Designing a nanobody against a Trichoderma hydrophobin

The site on this Trichoderma hydrophobin mixes exposed nonpolar side chains, mostly on strands, with polar and acidic groups. A binder has to cover the greasy surface closely without taking water from polar groups that it cannot supply with new partners.

Target sequence: MKMNMKVLILTGILTARAVAYDPCPTENQGVALCCRLVSGEVGVDCGFVVGEIANITLFEEACQEDNAVPRCCQDLVLGFGINCTDPVGLDN

Starting nanobody: QVQLQESGGGLVQPGGSLRLSCAASGSFFGGSLTGWYRQAPGKQREQVATILSDGDTFYADSVKGRFTISRDNAKNTVYLQMNSLKPEDTAVYYCNAIVRYEGGRIDESWGQGTQVTVSS

Backbone model:
């Protein structure tokens, strides 16, 4: 009996899949921000990212326009990034 | 919810000094940041000075070297020492706190404001 569905790879064959960049995967730290200063888990003089962040390089470039660095925060309050961490792919 | 009460505003001559106090109800300084903002007539509210939970401080350029923010955790109080006051420092000064609780909730609280007037 033939399966009536389009056959997807079902038995051990590796497929290449495009993986969308998720800069801020950590729960409760999902807000992508550009911050001009960083003090521990607080970002200072932060704003929302302007432009595409399809990879870490674009994220850094978007923030560099404002002399800022990329951060992943829980929230933005009065220009402060609260409970922030590094985005995925950030090298030293 | 944290309640904030400012004091110490008033009328002072140019070149004078004032110290503002912001007393907080409740225990919250370990996970919060506190700051002073001001609003002059016809202008938007602006950041003046902020002190972070780790003690780091940040100032607006217009007040650097003249104003000092400090905190006394035992008294749940944040201070703004204002020296070398200028007429352009005239504004209502507001205390603000941003508090992150154990459950991750973030609250923001404002005081009622205290008037500072610098005039000859």
């Amino acid at each position: 009996m033939k399966m009536n569905m389009k056959v997807l790879i079902l038995t051990g064959i590796l497929t290449a899949r495009a993986v969308a960049y998720d800069p801020c995967p950590t729960e409760n730290q999902g807000v992508a921000l550009c911050c001009r200063l960083v003090s521990g888990e607080v970002g200072v003089d932060c704003g929302f990212v302007v432009g595409e962040i399809a990879n870490i390089t674009l994220f850094e470039e978007a923030c560099q326009e404002d002399n800022a660095v990329p951060r992943c925060c829980q929230d933005l309050v009065l220009g402060f990034g609260i409970n922030c961490t590094d985005p995925v792919g950030l090298d030293n | 919810q944290v309640q904030l009460q400012e004091s110490g505003g008033g009328l002072v001559q140019p070149g004078g000094s004032l110290r503002l106090s912001c007393a907080a109800s409740g225990s919250f300084f370990g996970g919060s940041l506190t700051g002073w903002y001001r609003q002059a007539p016809g202008k938007q509210r602006e950041q003046v000075a902020t002190i972070l939970s780790d003690g780091d401080t940040f100032y607006a350029d217009s007040v650097k070297g003249r104003f000092t923010i400090s905190r006394d955790n035992a008294k749940n109080t944040v201070y703004l020492q204002m020296n070398s006051l200028k007429p352009e420092d005239t504004a209502v000064y507001y205390c603000n706190a941003i508090v992150r609780y154990e459950g991750g909730r973030i609250d923001e609280s404002w005081g009622q404001g205290t008037q500072v007037t610098v005039s000859s």

Residues are numbered sequentially along each chain, not by an antibody scheme. All structures and binding outcomes here are computational estimates, and none has been measured.

At the start, the nanobody's Leu33, Thr50, Leu52 and Phe58 together cover target Leu37, Val42, Val44 and Phe80. Its CDR3 loop lies over target Gln74, Val77, Leu78, Ile82 and Asn83, and its framework residues Tyr37 and Trp110 also meet Leu78. Each mutant is made from the running best, initially this nanobody, and compared with it. All mutations are in the binder.

1. I98F/E108F is predicted to destabilize the complex greatly. Binder Ile98 rests against target Val77, Leu78 and Ile82, and binder Glu108 also touches Leu78. The mutant cannot be placed reliably, so its contacts are unknown. Phenylalanine suits a nonpolar surface chemically, but two added rings may be too bulky here.

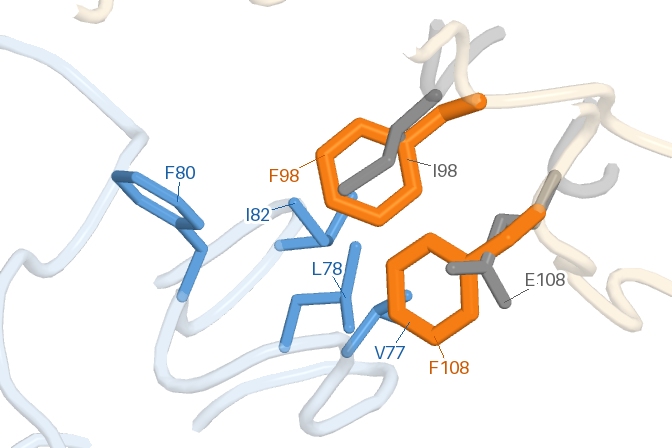
I98F/E108F overlaid on the earlier pose, with old side chains gray, new ones orange, and target Val77, Leu78, Phe80 and Ile82 blue. Throughout, dashed lines are the polar contacts of just the one model drawn; the description keeps to bonds found in a majority of the models.

2. For G31N/D54L, a large destabilization is predicted. Binder Gly31 has no lasting contact, while Asp54 hydrogen-bonds to target Ser39. A leucine side chain cannot make that bond, which may contribute, but the mutant yields no dependable model in which to check.

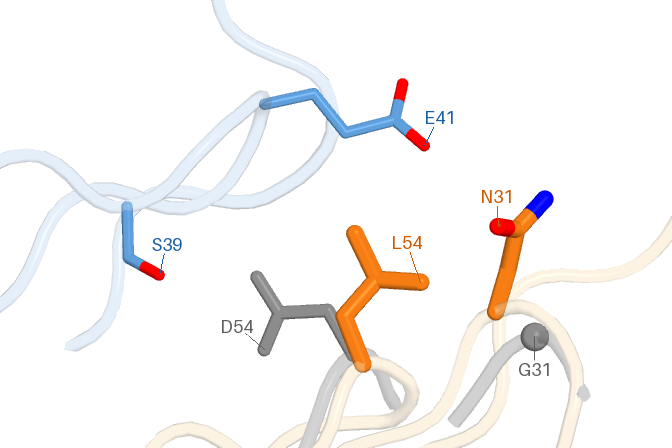
G31N/D54L on the earlier pose, beside target Ser39 and Glu41.

3. T34M/R100Y is predicted to stabilize the complex and becomes the running best. Binder Arg100 hydrogen-bonds to target Gln74 and leans on Asn83. Tyrosine instead hydrogen-bonds to target Glu41 and lies against Glu41, Val42 and Ile82. A ring tipped with a hydroxyl seems well suited to this boundary between nonpolar and acidic surface. Binder position 34 has no steady contact before or after, though an indirect effect of methionine cannot be excluded.

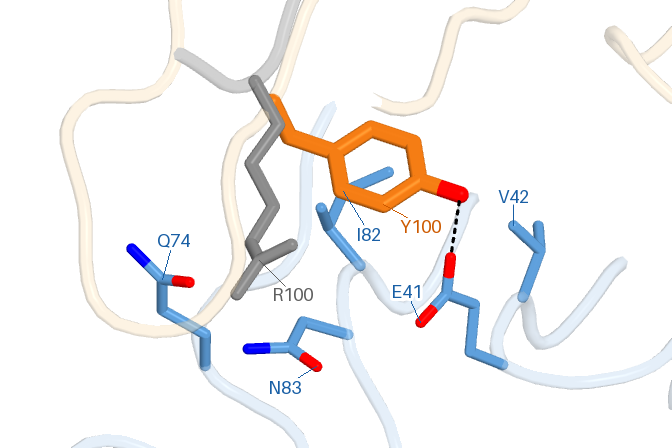
R100Y among target Glu41, Val42, Gln74, Ile82 and Asn83.

4. With G31N/T57A, the predicted complex is more stable, and both mutations are carried forward. Binder Asn31 hydrogen-bonds to target Glu41, where glycine had no regular partner. Binder position 57 stays out of the interface, and Ile98 loses touch with target Ile82. The new bond is a plausible but unisolated cause. Since G31N is acceptable here, suspicion for mutant 2 falls on D54L, although the backgrounds differ.

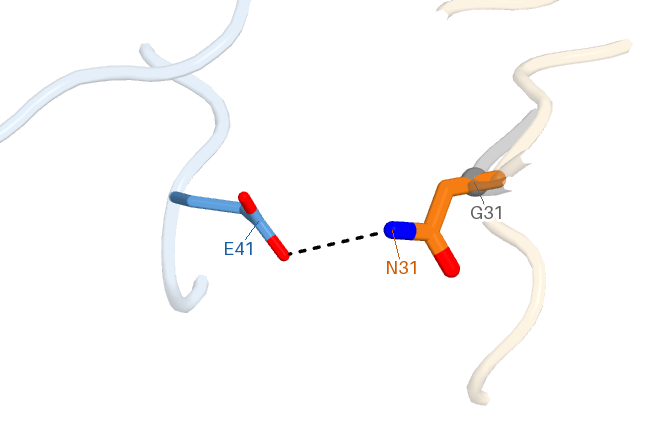
G31N next to target Glu41.

5. L33Y/Y100R is expected to destabilize the complex severely. In the running best, binder Leu33 nestles against target Val42, Phe80 and Ile82, and binder Tyr100 covers target Glu41, Val42 and Ile82. No trustworthy pose emerges for the mutant. Added bulk at 33 and a charge at 100 could each disturb this shared patch.

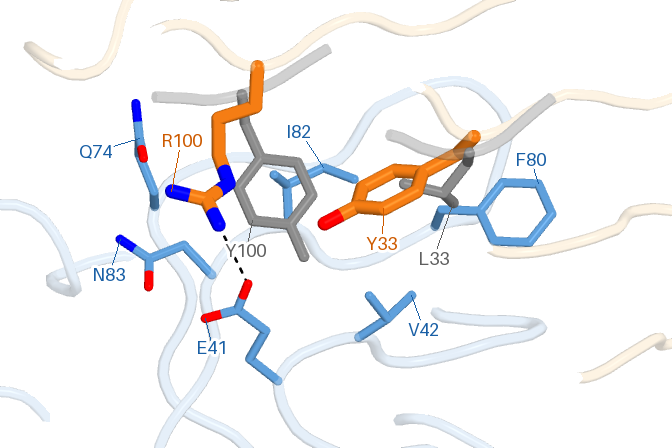
L33Y/Y100R with target Glu41, Val42, Gln74, Phe80, Ile82 and Asn83.

6. The prediction for T50L/Y100I is a much less stable complex. The nanobody adopts a different pose, in which its residue 50 leaves target Phe80 and only grazes Val42. Binder Ile100 meets target Val44, Asp45, Gly79 and Phe80 in place of the tyrosine's partners. Extra hydrophobicity apparently does not replace a matching shape.

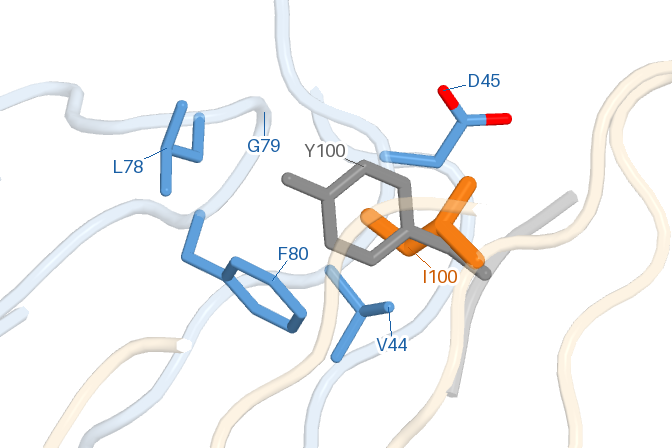
Y100I, with the old binder overlaid on the new pose, near target Val44, Asp45, Leu78, Gly79 and Phe80.

7. L33K/I98L strongly destabilizes the modelled complex. Beforehand, binder Leu33 touches target Val42, Phe80 and Ile82, and binder Ile98 touches target Val77. Afterward, the binding geometry is uncertain. Burying a lysine's charge among nonpolar groups is costly and is a likely explanation, though the altered branching at 98 may also matter.

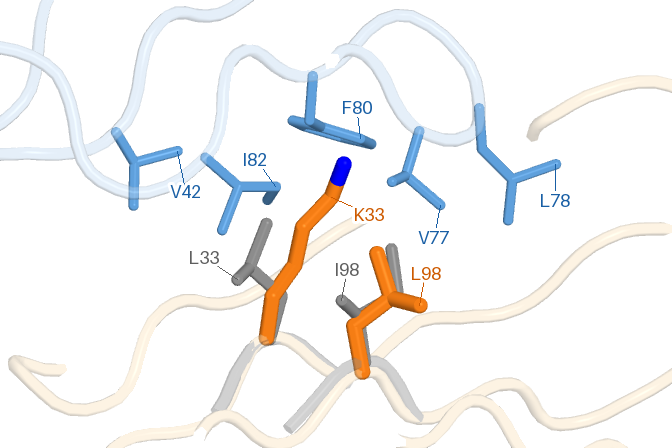
L33K/I98L on the earlier pose, with target Val42, Val77, Leu78, Phe80 and Ile82.

8. F29S/E108V brings a predicted stabilization and is the new running best. Binder position 29 makes no persistent contact in either form. Binder Glu108 lies against target Leu78, whereas valine just brushes Val77 and Leu78, and binder Ile98 now reaches Leu78 too. Removing a charge beside this nonpolar stretch may help, but the two mutations are not tested separately.

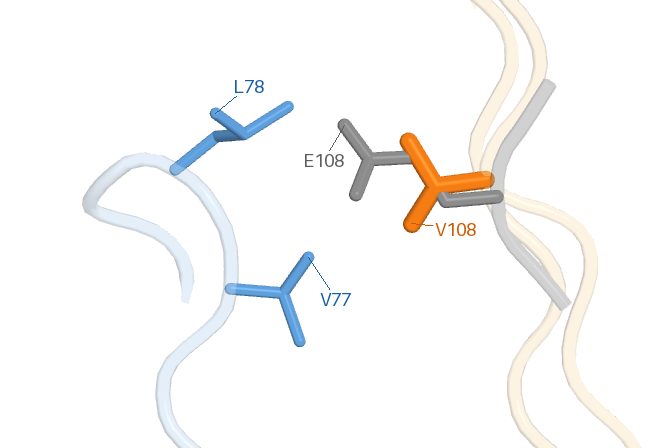
E108V beside target Val77 and Leu78.

9. L52Y/F58L is predicted to destabilize the complex by a wide margin. Binder residue 52 trades target Val42 for Ser39, Val44 and Phe80. Binder residue 58 keeps target Val44 but exchanges Leu37 for Phe80, and the hydrogen bond from binder Asp56 to target Ser39 disappears. Swapping the places of an aromatic and an aliphatic side chain seems to spoil the fit despite the new contacts.

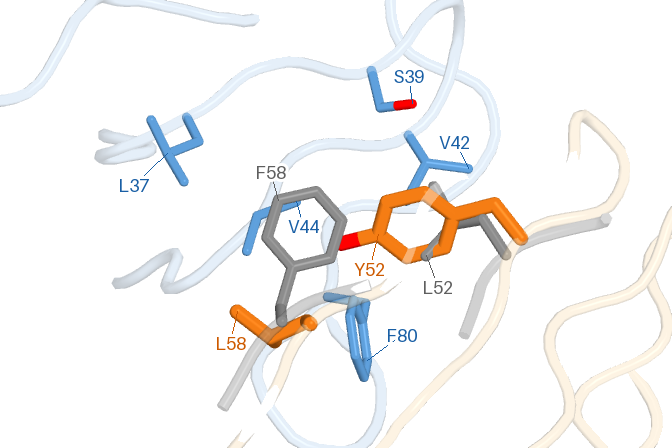
L52Y/F58L with target Leu37, Ser39, Val42, Val44 and Phe80.

10. G104Q/V108W lowers the predicted stability of the complex. Binder residue 104 keeps its backbone hydrogen bond to target Gln74. Binder Trp108 presses on target Val77 and Leu78 more fully than valine does, but binder Ile98 loses Leu78. The large ring may gain its contact at a neighbor's expense.

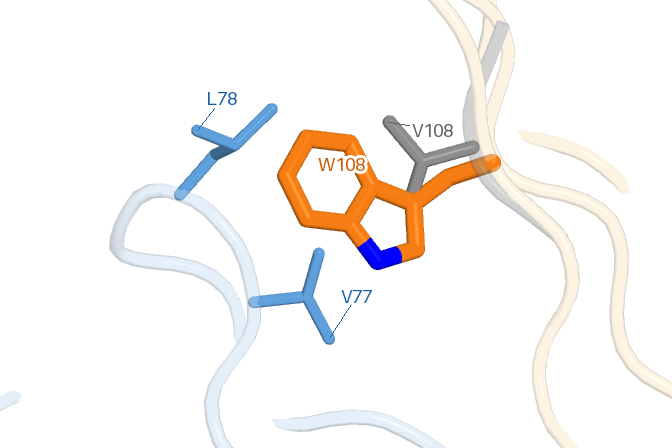
V108W alongside target Val77 and Leu78.

11. Destabilization is the prediction for L33V/L52H. Binder Val33 still meets target Val42 and Phe80, and binder His52 keeps Val42 while adding a hydrogen bond to target Ser39. Binder Phe58 and Ile98 pick up target Ser39 and Phe80, respectively, but binder Tyr37 parts from target Leu78. Perhaps the shorter valine and more polar histidine seal the surface less well, though the contacts alone do not settle this.

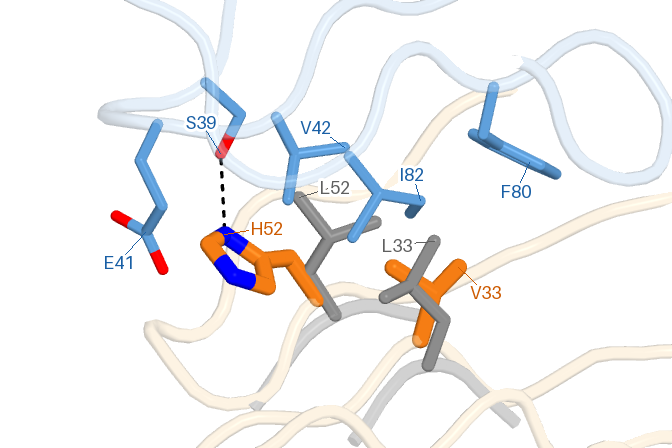
L33V/L52H among target Ser39, Glu41, Val42, Phe80 and Ile82.

12. Y100P/I106T is computed to destabilize the complex sharply. Proline retains only target Ile82 from the tyrosine's partners. Binder Ile106 lies on target Gln74, Val77 and Ile82, whereas threonine hydrogen-bonds to Gln74 and Asp75 and touches Asp75 and Val77. Binder Gly104 loses its backbone bond to target Gln74, and binder Tyr37 loses target Leu78. The new polar bonds apparently cannot repay these losses.

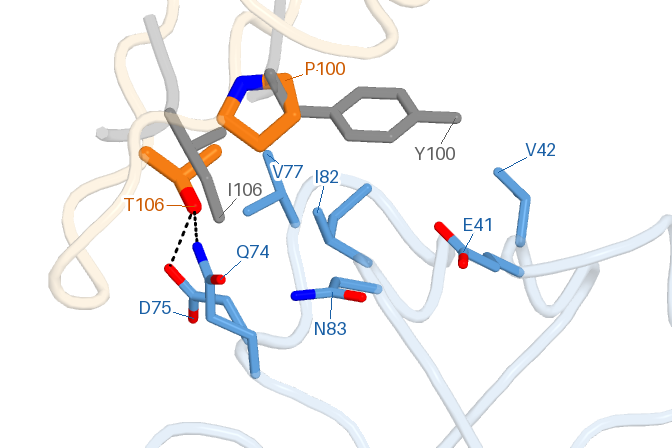
Y100P/I106T with target Glu41, Val42, Gln74, Asp75, Val77 and Ile82.

13. Y101F/I106M gives a less stable predicted complex. Binder Tyr101 skims target Gln74 and Asn83, while phenylalanine has no steady partner. Binder Met106 keeps target Val77 and Ile82 but shifts from Gln74 to Asp75, and binder Tyr100 slips off target Val42. Even conservative changes may thus alter how CDR3 sits.

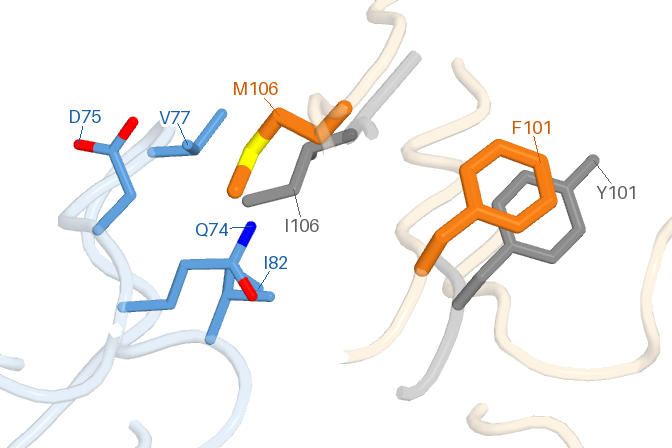
Y101F/I106M near target Gln74, Asp75, Val77 and Ile82.

14. Y100P/Y101G is predicted to destabilize the complex heavily. Neither new residue holds a contact, so the binder gives up Tyr100's hydrogen bond to target Glu41 and its cover of Val42 and Ile82. Binder Phe58 gains target Ser39, seemingly little compensation. Proline next to glycine could also reshape the loop.

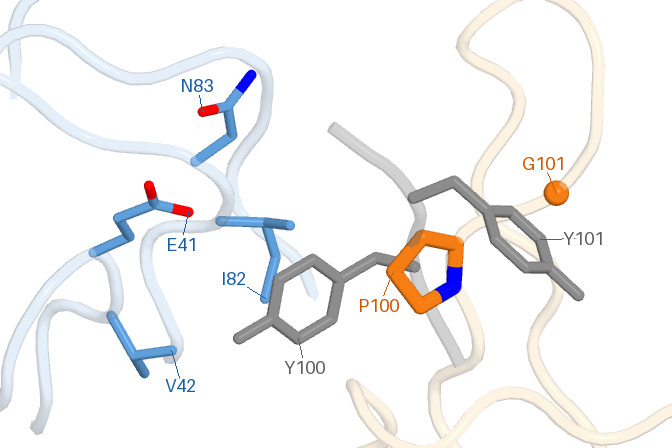
Y100P/Y101G beside target Glu41, Val42, Ile82 and Asn83.

15. With Y100R/G103D, the modelled complex is far less stable. The nanobody sits differently, with its Arg100 forming a salt bridge to target Asp45, away from the tyrosine's partners. Binder Asp103 lacks the glycine's faint contacts with target Asn28, Gln74 and Asn83. A salt bridge, often worth little near water, probably cannot make up for the lost packing.

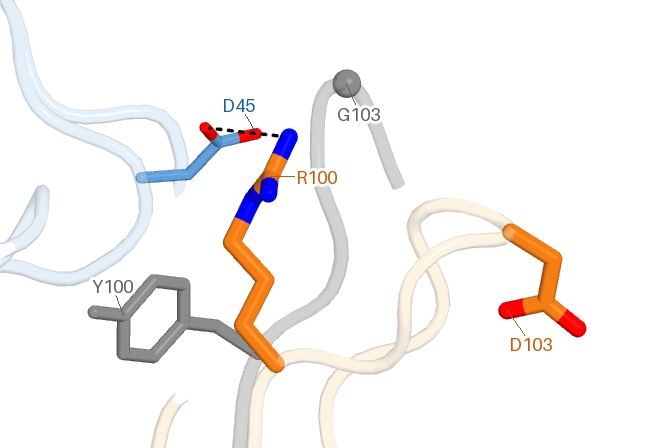
Y100R/G103D near target Asp45, with the old binder overlaid on the new pose.

16. T50R/I106G carries a large predicted destabilization. Binder Thr50 normally abuts target Phe80, and binder Ile106 spans target Gln74, Val77 and Ile82. The mutant settles into no convincing arrangement. Arginine would bring a long, charged chain to the first spot and glycine would empty the second, so either could be responsible.

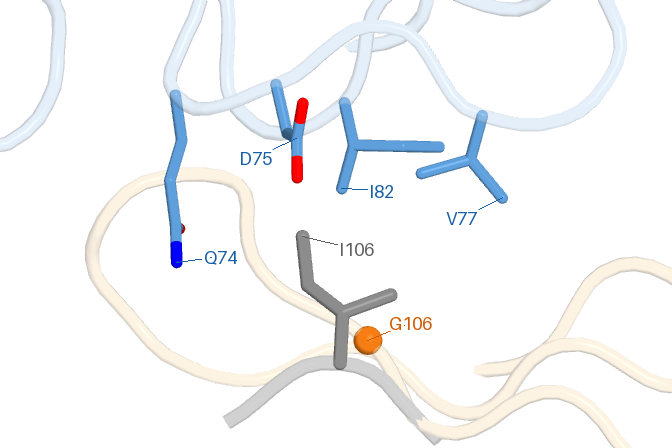
I106G on the earlier pose, with target Gln74, Asp75, Val77 and Ile82.

17. L33Q/I106P is expected to destabilize the complex. Binder Gln33 keeps target Phe80 but not Val42, and binder Pro106 contacts target Asp75, Val77 and Ile82. The backbone at binder Tyr101 and Gly103 gains hydrogen bonds to target Gln74, yet binder Tyr37 and Tyr100 lose target Leu78 and Val42, respectively. Lost nonpolar cover appears to outweigh the added bonds.

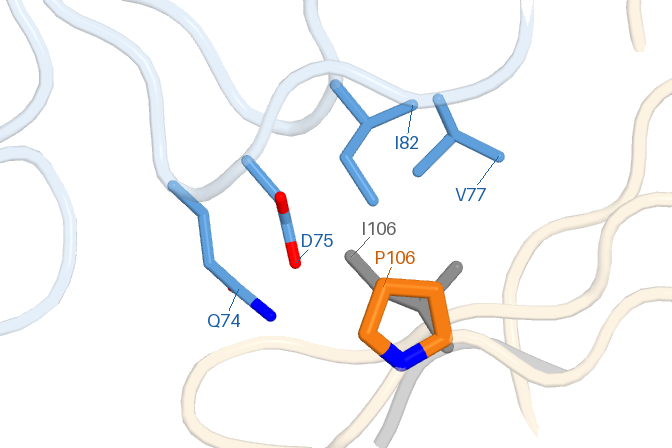
I106P among target Gln74, Asp75, Val77 and Ile82.

18. For Y100T/G104S, the computed effect is destabilizing. Binder Thr100 makes only glancing contact with target Ile82 and none with Glu41 or Val42. Binder Ser104 preserves the backbone bond to target Gln74 and adds a hydrogen bond to Asn28, while binder Tyr37 loses target Leu78. Threonine has a hydroxyl but presumably lacks tyrosine's reach and broad face.

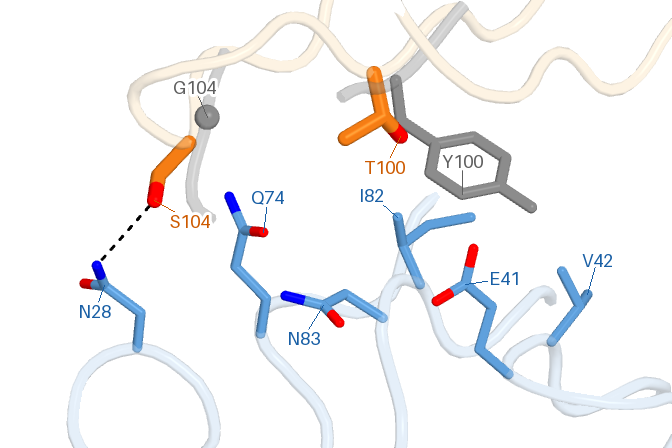
Y100T/G104S with target Asn28, Glu41, Val42, Gln74, Ile82 and Asn83.

19. Y100D/Y101N is predicted to destabilize the complex greatly. It removes the ring that covers target Glu41, Val42 and Ile82, along with its lightly engaged neighbor, and no reliable pose results. Binder Asp100 would put a negative charge near target Glu41, so repulsion may add to the loss of packing.

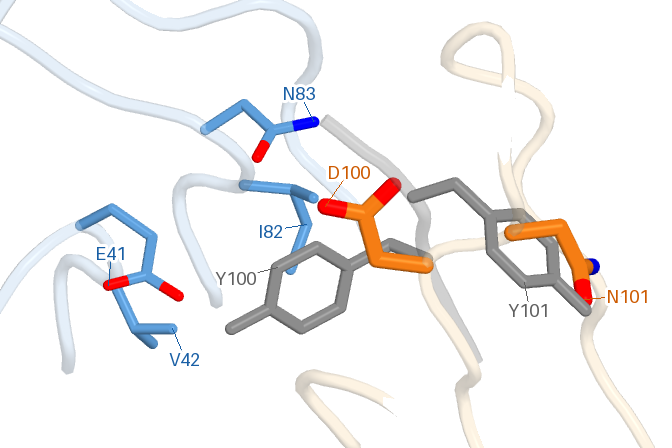
Y100D/Y101N on the earlier pose, beside target Glu41, Val42, Ile82 and Asn83.

The best design overall is mutant 8, which carries F29S/G31N/T34M/T57A/R100Y/E108V. Its complex is predicted to be far more stable than the starting one, and its interface is modelled with confidence.

Final nanobody: QVQLQESGGGLVQPGGSLRLSCAASGSFSGNSLMGWYRQAPGKQREQVATILSDGDAFYADSVKGRFTISRDNAKNTVYLQMNSLKPEDTAVYYCNAIVYYEGGRIDVSWGQGTQVTVSS

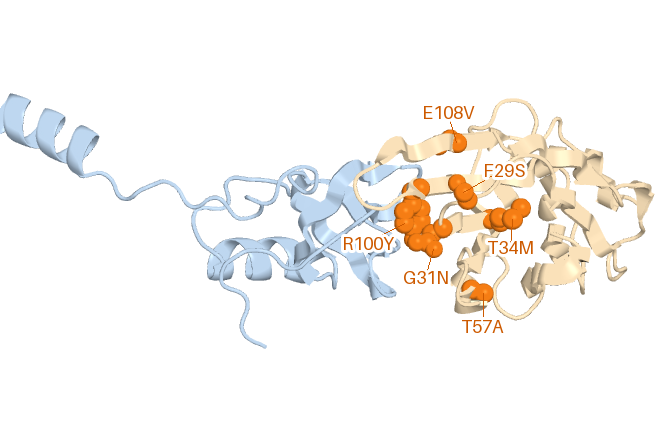
The whole final complex, with the target pale blue, the binder pale orange, and side chains that differ from the start as orange spheres.

The predictions favor a binder that covers this target's nonpolar surface with closely fitted side chains. At binder position 100 they favor tyrosine, which lies on target Val42 and Ile82 while hydrogen-bonding to Glu41. Every mutant that replaces it fares worse, although each also carries a second mutation. Medium-sized aliphatic residues are preferred around it: binder Leu33 on target Val42 and Phe80, Leu52 on target Val42, Ile98 on target Val77 and Leu78, and Ile106 on target Gln74, Val77 and Ile82. The binder's compact Thr50 meets target Phe80, its Phe58 covers target Leu37 and Val44, and its aromatic Tyr37 and Trp110 meet target Leu78, with a small, uncharged valine nearby at 108.

The favored design also keeps hydrogen bonds from binder Asp56 to target Ser39 and from the binder's Gly104 backbone to target Gln74. Those seen earlier from binder Asn31 and Asp54 are not steady features of the final model. The predictions argue against putting charge on the nonpolar patch, adding bulky rings where smaller residues already fit, and giving up packing in exchange for a new hydrogen bond or salt bridge.